# Side-chain changes in a minibinder against an XRE-family regulator

The starting design was a 92-residue, mostly helical minibinder, modelled against both a helical region and a β-rich region of its target, a bacterial XRE-family transcriptional regulator with a cupin sensor. All structures and binding outcomes described here were computed, and none was measured.

Target sequence: MEKDFGVEVRRLRQERQLTLEELAQLSGVSRAALSKIERGERNPSLHYALQIAEALGRPLSELVGYRPTTSTVVRGDQVSRMVDEDTGTVREALLEPVPGTEIIRYTLPPGGAPAAFRPHPPGTQESFVVLSGTLRVTSGETTVDLRAGDAAVLPADRTHRFDNPGATETVMLLVVLRPRT

Starting binder sequence: LREAIEDFQRALSEVMGGRQLEEMQRDLFDTYEVEAARSGTSPFGRQSVINPRGEFSLAARIRELARRLRRAKNLGDFLAVIAELRNALRFG

Here is the predicted structure of the unmutated complex.
Amino acid sequence: MEKDFGVEVRRLRQERQLTLEELAQLSGVSRAALSKIERGERNPSLHYALQIAEALGRPLSELVGYRPTTSTVVRGDQVSRMVDEDTGTVREALLEPVPGTEIIRYTLPPGGAPAAFRPHPPGTQESFVVLSGTLRVTSGETTVDLRAGDAAVLPADRTHRFDNPGATETVMLLVVLRPRT
Amino acid sequence: LREAIEDFQRALSEVMGGRQLEEMQRDLFDTYEVEAARSGTSPFGRQSVINPRGEFSLAARIRELARRLRRAKNLGDFLAVIAELRNALRFG
Repeated sequence: MEKDFGVEVRRLRQERQLTLEELAQLSGVSRAALSKIERGERNPSLHYALQIAEALGRPLSELVGYRPTTSTVVRGDQVSRMVDEDTGTVREALLEPVPGTEIIRYTLPPGGAPAAFRPHPPGTQESFVVLSGTLRVTSGETTVDLRAGDAAVLPADRTHRFDNPGATETVMLLVVLRPRT
Repeated sequence: LREAIEDFQRALSEVMGGRQLEEMQRDLFDTYEVEAARSGTSPFGRQSVINPRGEFSLAARIRELARRLRRAKNLGDFLAVIAELRNALRFG
């Protein structure tokens, strides 16, 4: 994460044709520290990161949202499992590879039916990839039934829900795509 | 759960301000705030979080994250907390 911040800082500084010295003067962070931060040789303090973001005229979230220059691995035994005790539904947020994109693994017991989801911002879409079991997905007035190996994309900027109508456990991937704002 | 979210929002305001704070709060909490206002209770129902440290209520997890946020000294620590909060509050 910190290496990616430095890459973004360098890119935006160069895009604005600023020298390290000029960015140092604008941010109040020393040129030596900026150089180390850009090369990924130093974790910046939160204070320095905020000063740099302000100097570049960008929100910190944009500088840390993210085009990886290195590989990222999320280990399954390190992922927190969110368990809905009323329905038995398990959610594991696996990745946010870029801002606005989330990859989530859901496990639904037989008959598992989480509550309907409220509309996401306009233009949001969700893709459903069924790895095992069955899945019923409703978006607005559209309902589709999916089996293992099936995939679907539906609008998520309206009320939507999914459930497992089958007799076996369902495992599926949910990919949320939000427009950038 | 509401109290835990408010504690996290206070922790954010202790470490950042201005436009940066406003944009971060919008990014992290707009959906939760709309849901909470409408439901009068937790929009997530009864949730537990299971990870290598054990099993927690969602509220307890968020209070832990607020404590970690207040202790964060560098960008990496901050980003780890934010990522974990996003994971806890995001769903389809």

In the target's helical region, binder residues V15, M16, L75, F78 and L79 covered a hydrophobic patch that included F5, L46, L50, L60 and V64. In the β-rich region, the backbone of binder R46, S48 and I50 paired with that of target E85, V83 and R81. The binder's C-terminus reached target R91, E102, F117, H120 and H160, while its third helix lay against target R118.

Each variant was made from the best design so far, called the template, and compared with it. The starting design was the first template.

## R86→V

Binder R86, in the fifth helix, made only glancing contact with target E96. As far as predicted binding went, R86→V was neutral, and the template was retained.

The valine rested against target Y66 and the pose shifted. Binder D27 gained polar contacts with target Y66 and R67, while binder Q47 and V49 lost their contacts with target D84 and M82. These gains and losses may have cancelled.

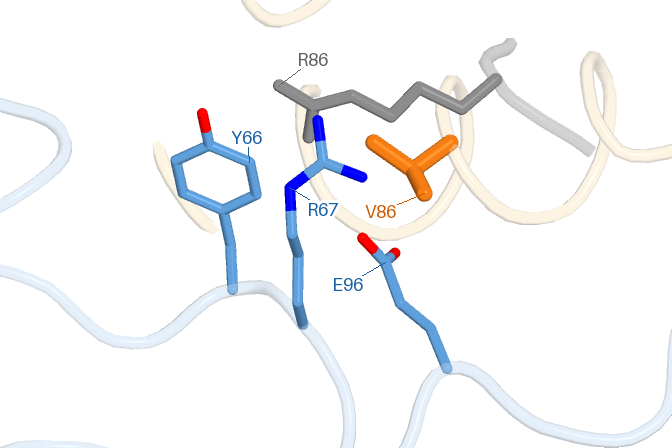
R86→V near target Y66, R67 and E96, with the old side chain in gray, the new one in orange and target residues in blue. The close-ups each come from a single predicted structure, whose polar contacts are dashed; the text follows the consensus of the predictions, so the two can differ.

## R46→N

Binder R46, in the loop before the first strand, formed a backbone hydrogen bond with target E85 and salt bridges with E85 and D86. The model indicated no effect of R46→N on affinity, and the change was not adopted.

Asparagine gave up both salt bridges but kept the backbone bond and lay against E85. This suggested that the position did not need a positive charge, despite facing an acidic loop.

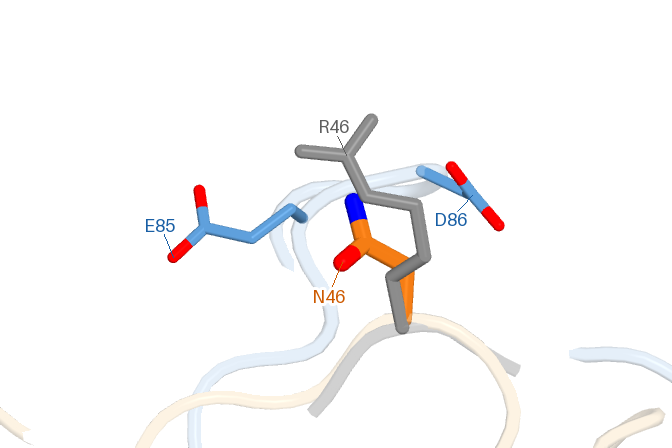
R46→N beside target E85 and D86.

## L75→R

Binder L75, in the fifth helix, sat among target F5, P44, A49, L60 and V64, with a backbone hydrogen bond to P44. Benchmarked against the template, the L75→R variant ranked far lower for predicted binding and was set aside.

The complex could not be modelled reliably, so no new contacts could be assigned. A likely cause was the cost of placing a long, charged side chain in a nonpolar site with little to replace its hydration.

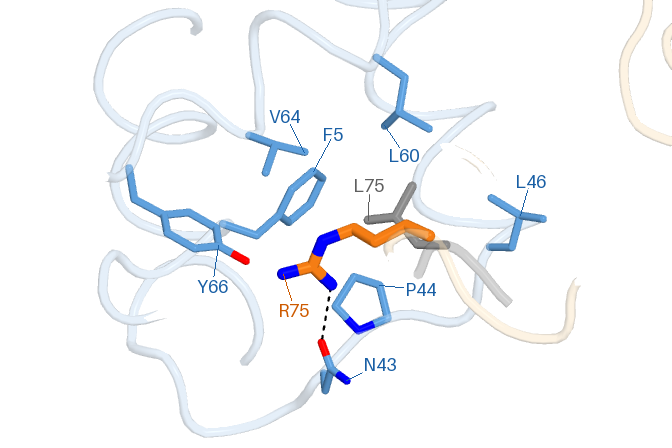
L75→R with target residues including F5, P44, L46, L60 and V64.

## V34→A

Binder V34, in the third helix, only grazed target R118. With V34→A, computed binding came out about equal to that of the template, which remained in place.

Alanine made no consistent contact with the target, and the hydrogen bond from binder Q47 to target D84 was lost. The valine's extra bulk appeared to contribute little.

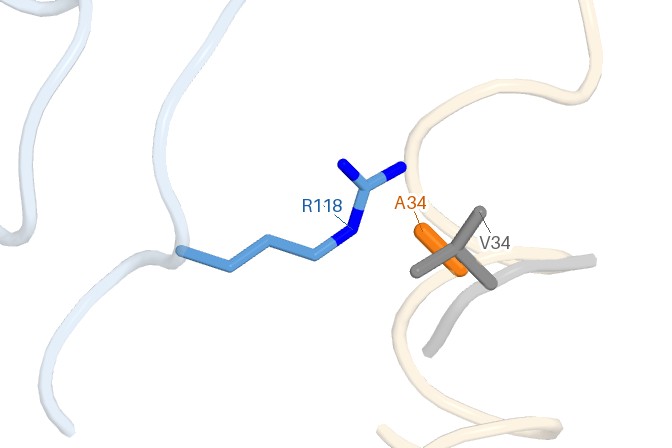
V34→A near target R118.

## Q47→R

Binder Q47, in the first strand, lay against target D84 and hydrogen-bonded to it. Checked in silico, Q47→R looked like an even exchange and was not carried forward.

The arginine settled against target M82 instead of forming a salt bridge with D84, and binder F91 lost its packing against target R91. An opposite charge nearby was thus not enough to produce an ion pair.

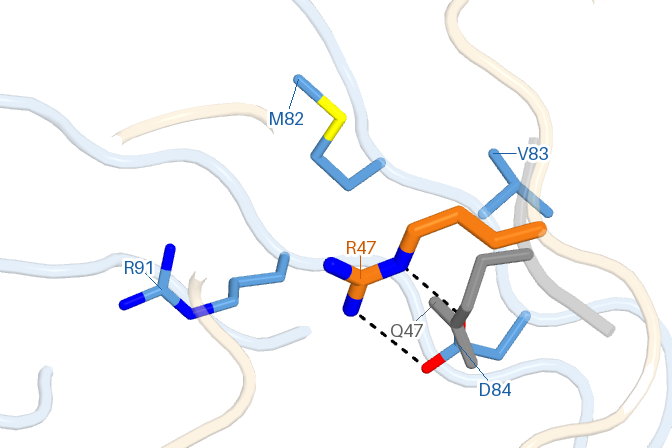
Q47→R with target M82, V83, D84 and R91.

## L75→H

This change put histidine in place of binder L75, the leucine surrounded by target F5, P44, A49, L60 and V64. For predicted binding to the target, L75→H was detrimental, and leucine was retained.

As with arginine, no dependable pose emerged, although the penalty was smaller. Histidine can remain uncharged, but its ring is polar and flat. Both results were consistent with a site that prefers an aliphatic side chain.

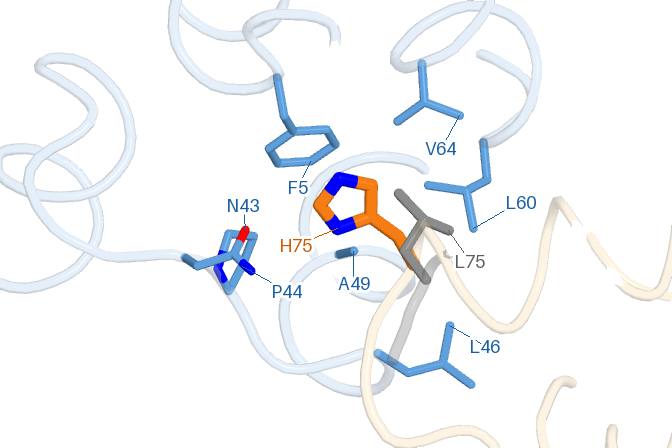
L75→H with target residues including F5, P44, A49, L60 and V64.

## Y32→P

Binder Y32, in the third helix, had no persistent contact with the target. The expected effect of Y32→P on affinity was beneficial, and this variant became the template.

Proline rested against target H120. Binder E33 gained a salt bridge to target R178, binder S39 a hydrogen bond to target R118, and binder P43 a backbone bond to target A115, while binder Q47 released target D84. The compact, rigid ring may have let the helix and the following loop seat more closely against the target.

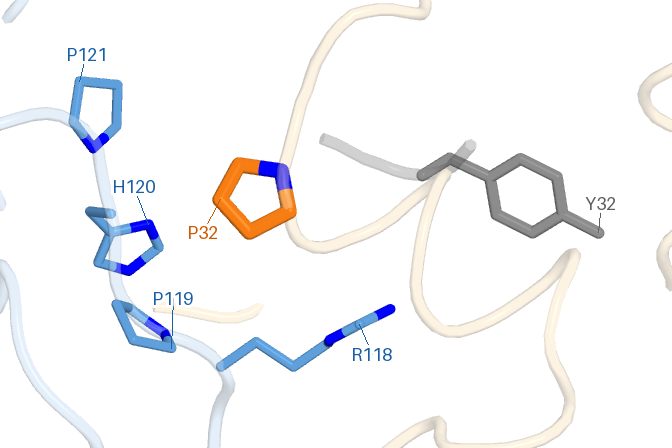
Y32→P near target R118, P119, H120 and P121, with the old binder laid onto the new pose.

## S48→R

Binder S48, in the first strand, paired through its backbone with target V83. Against the template, the S48→R variant ranked about equally for modelled binding and was not adopted.

Arginine preserved that pairing and added packing and a salt bridge with target E85. Binder Q47 regained target D84, but losses elsewhere included the salt bridge from binder E35 to target R118 and the bond from binder P43 to target A115. The new ion pair seemed to be part of a trade with no net gain.

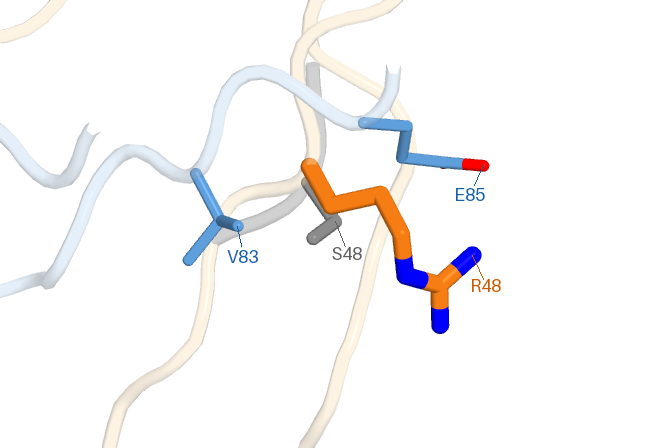
S48→R beside target V83 and E85.

## G76→N

Binder G76, in the fifth helix, lightly touched target E2. With G76→N, predicted binding was roughly level with that of the template, so glycine stayed.

Asparagine brushed target N43 instead. The position apparently had room for a modest side chain, but this one found no substantial partner.

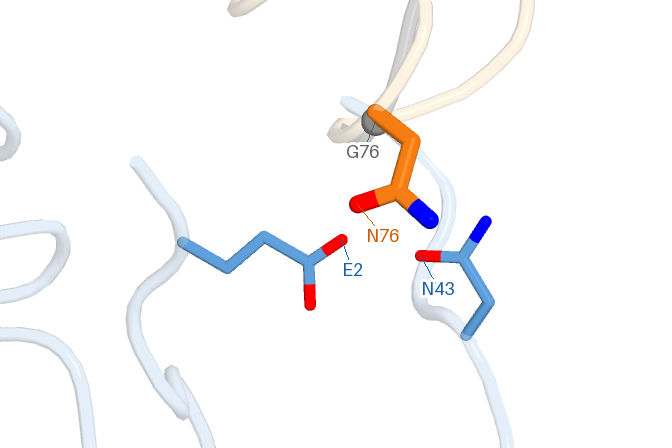
G76→N near target E2 and N43.

## R86→M

In the current template, binder R86 still made only marginal contact with target E96. Checked in silico, R86→M looked like a downgrade, and arginine was kept.

Methionine found no stable partner. Hydrogen bonds from binder S39, G45 and Q47 to target R118, D84 and R91, respectively, disappeared, although binder R46 gained a salt bridge to target D86 and binder Q47 met target M82. The local contacts did not explain why methionine was penalized when valine, on an earlier template, had been tolerated.

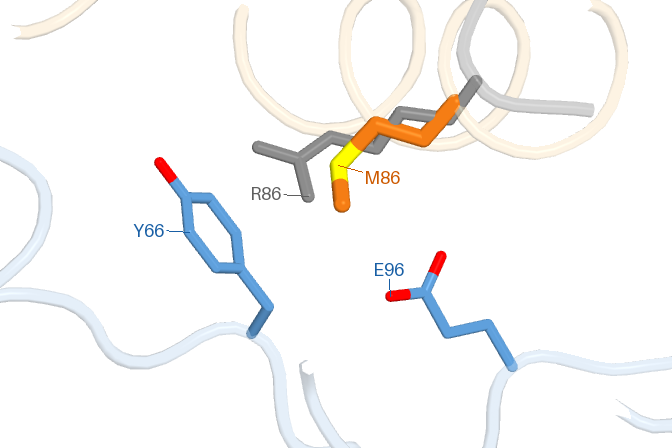
R86→M near target Y66 and E96.

## R61→Y

Binder R61, in the fourth helix, did not engage the target consistently. In terms of predicted binding, R61→Y was strongly beneficial, and it joined Y32→P in the template.

Tyrosine made only light contact with target S80 and M82, along the segment paired with the binder's first strand. Binder E35 and R46 lost salt bridges to target R118 and E85, and binder I50 lost packing against target V83. These contacts did not account for so large a gain. The aromatic ring may have supported the strand junction better than a flexible, charged arginine.

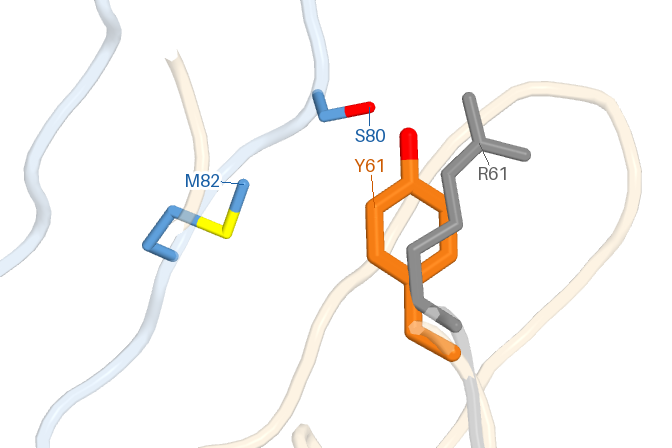
R61→Y near target S80 and M82.

## L79→M

Binder L79, in the fifth helix, lay against target V64 in the hydrophobic patch. No effect on affinity was predicted for L79→M, and the template was unchanged.

Methionine kept the contact with V64, suggesting that either nonpolar side chain could cover this part of the patch.

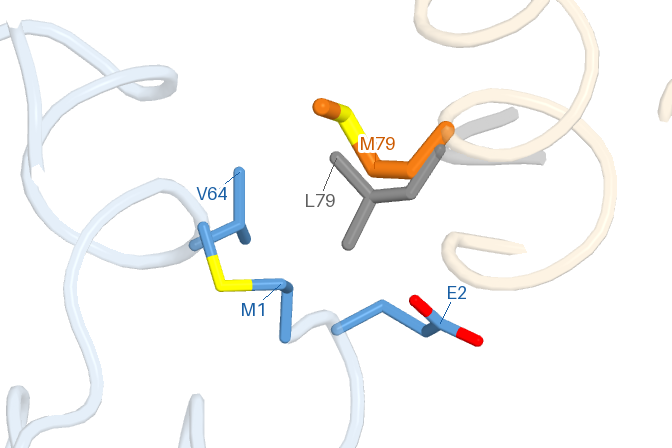
L79→M with target M1, E2 and V64.

## G45→P

Binder G45, in the loop leading into the first strand, skimmed target D84 and D86. Compared with the template, the G45→P variant ranked higher for predicted binding and replaced it.

Proline made the same light contacts, while the neighboring binder F44 gained packing against target T89. Glycine allows many backbone conformations and proline few, so the change probably helped hold the loop in a shape suited to binding.

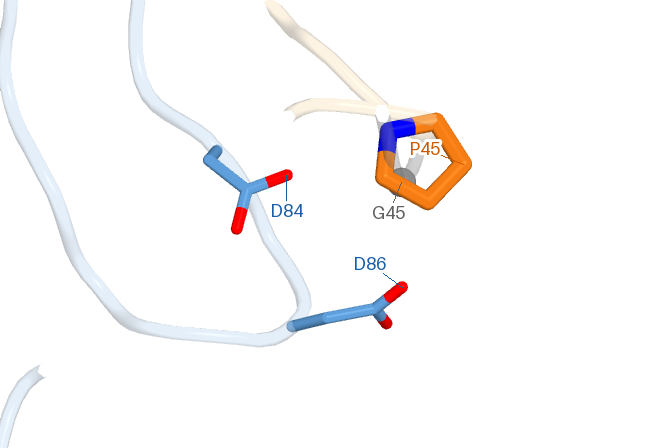
G45→P beside target D84 and D86.

## A83→R

Binder A83, in the fifth helix, had no regular partner on the target. With A83→R, modelled binding came out about the same as for the template, and alanine was retained.

The longer side chain just reached target M1. The position seemed open enough to accommodate a charge, unlike position 75 in the same helix.

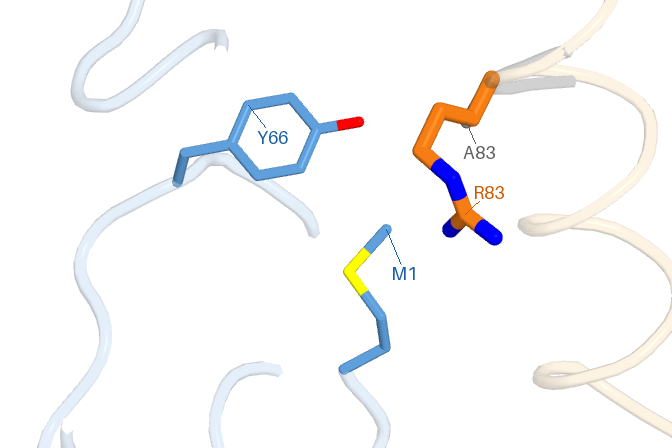
A83→R near target M1 and Y66.

## E35→L

Binder E35, in the third helix, lay against target R118, although the two no longer formed a salt bridge. Assessed in silico, E35→L looked like a large downgrade and was set aside.

Leucine did not maintain contact with the target. Binder P32 also lost its packing against target R118 and H120, and binder S39 lost its hydrogen bond to R118. Glutamate may have helped position the arginine through charge attraction, supporting several contacts along the helix.

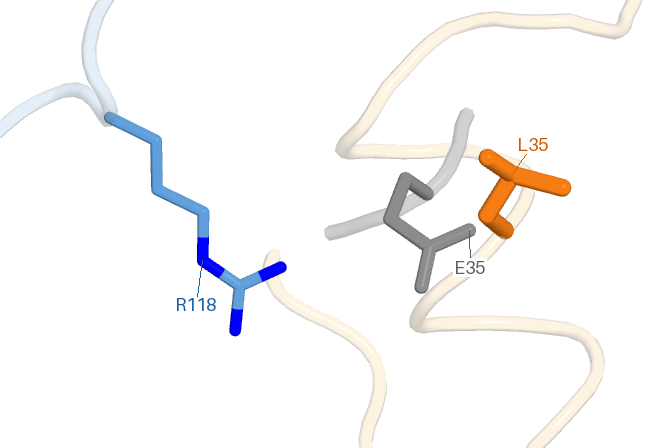
E35→L near target R118.

## P32→W

Binder P32 nestled against the target loop residues R118, P119 and H120. As far as computed binding went, P32→W was strongly detrimental, and proline stayed.

Tryptophan kept only the contact with R118. Binder S39, P43 and F44 lost interactions with target R118, A115 and T89, respectively. Since proline had also outranked tyrosine, the likely explanation was that bulky aromatic residues here hindered close seating of the helix.

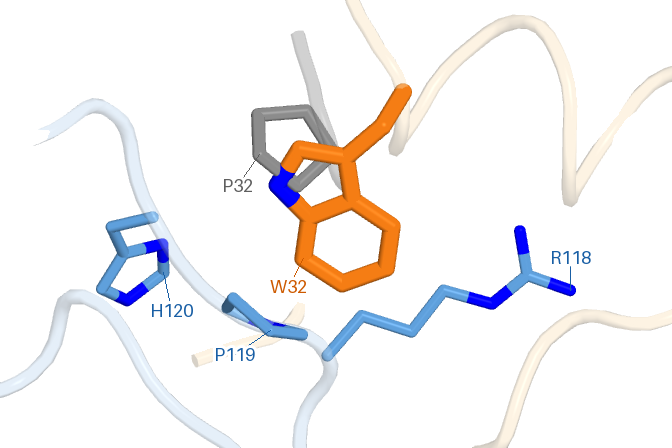
P32→W with target R118, P119 and H120.

## A36→L

Binder A36, in the third helix, made slight contact with target R118. The predicted effect of A36→L on affinity was strongly detrimental, and the template was retained.

Leucine formed no lasting contact, and binder P32, S39 and P43 lost interactions with target H120, R118 and A115, respectively. The larger side chain may have displaced the helix from the target loop, which would make alanine useful mainly for its small size.

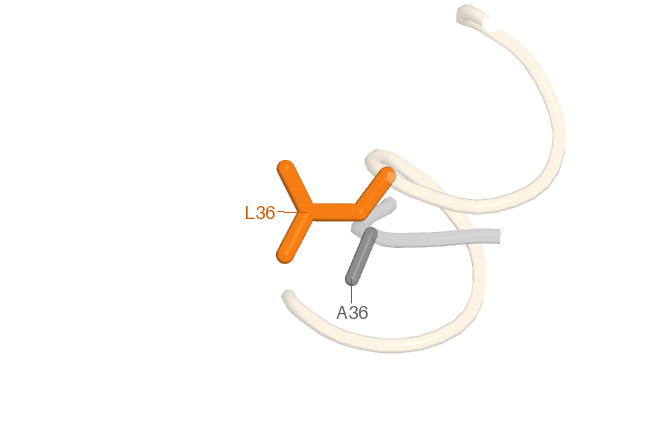
A36→L, with the old binder laid onto the new pose and no target residue close enough to be drawn.

## Y32→P/G45→P/R61→Y

The best design of the series carried Y32→P/G45→P/R61→Y. It ranked far above the starting design for predicted binding, and its interface was modelled with confidence.

Final binder sequence: LREAIEDFQRALSEVMGGRQLEEMQRDLFDTPEVEAARSGTSPFPRQSVINPRGEFSLAAYIRELARRLRRAKNLGDFLAVIAELRNALRFG

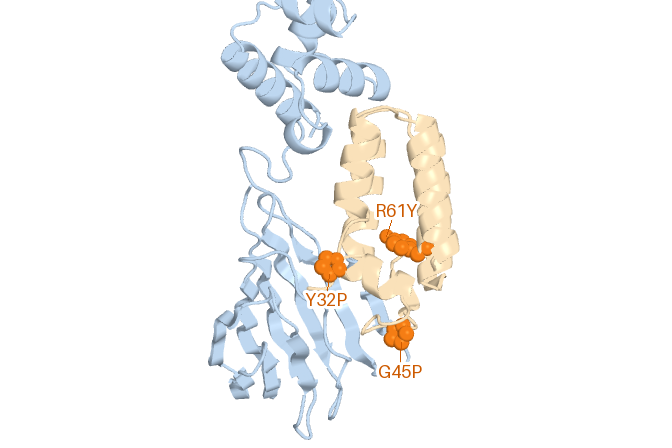
The whole final complex, with the target in pale blue, the binder in pale orange and the side chains of Y32→P/G45→P/R61→Y as orange spheres.

## What the predictions favored

At the target's helical patch, the predictions favored nonpolar coverage by binder V15, M16, L75, F78 and L79. Leucine outranked both the charged and the polar replacement at position 75, whereas position 79 also accepted methionine. The binder's C-terminal residues remained against target R91, E102, F117, H120 and H160, but their requirements were not tested.

Along target R81 to E85, the models retained backbone pairing through binder positions 46, 48 and 50, and favored a rigid proline at 45 and an aromatic tyrosine at 61. Removing salt bridges at position 46 or adding one at 48 made little predicted difference.

Against the target loop from R118 to H120, the favored binder helix had a compact proline at 32, an acidic glutamate at 35 and a small alanine at 36, with S39 hydrogen-bonded to target R118. On these predictions, the changes to avoid were added bulk at binder positions 32 and 36, a hydrophobic replacement at 35, methionine at 86, and a polar or charged side chain at 75.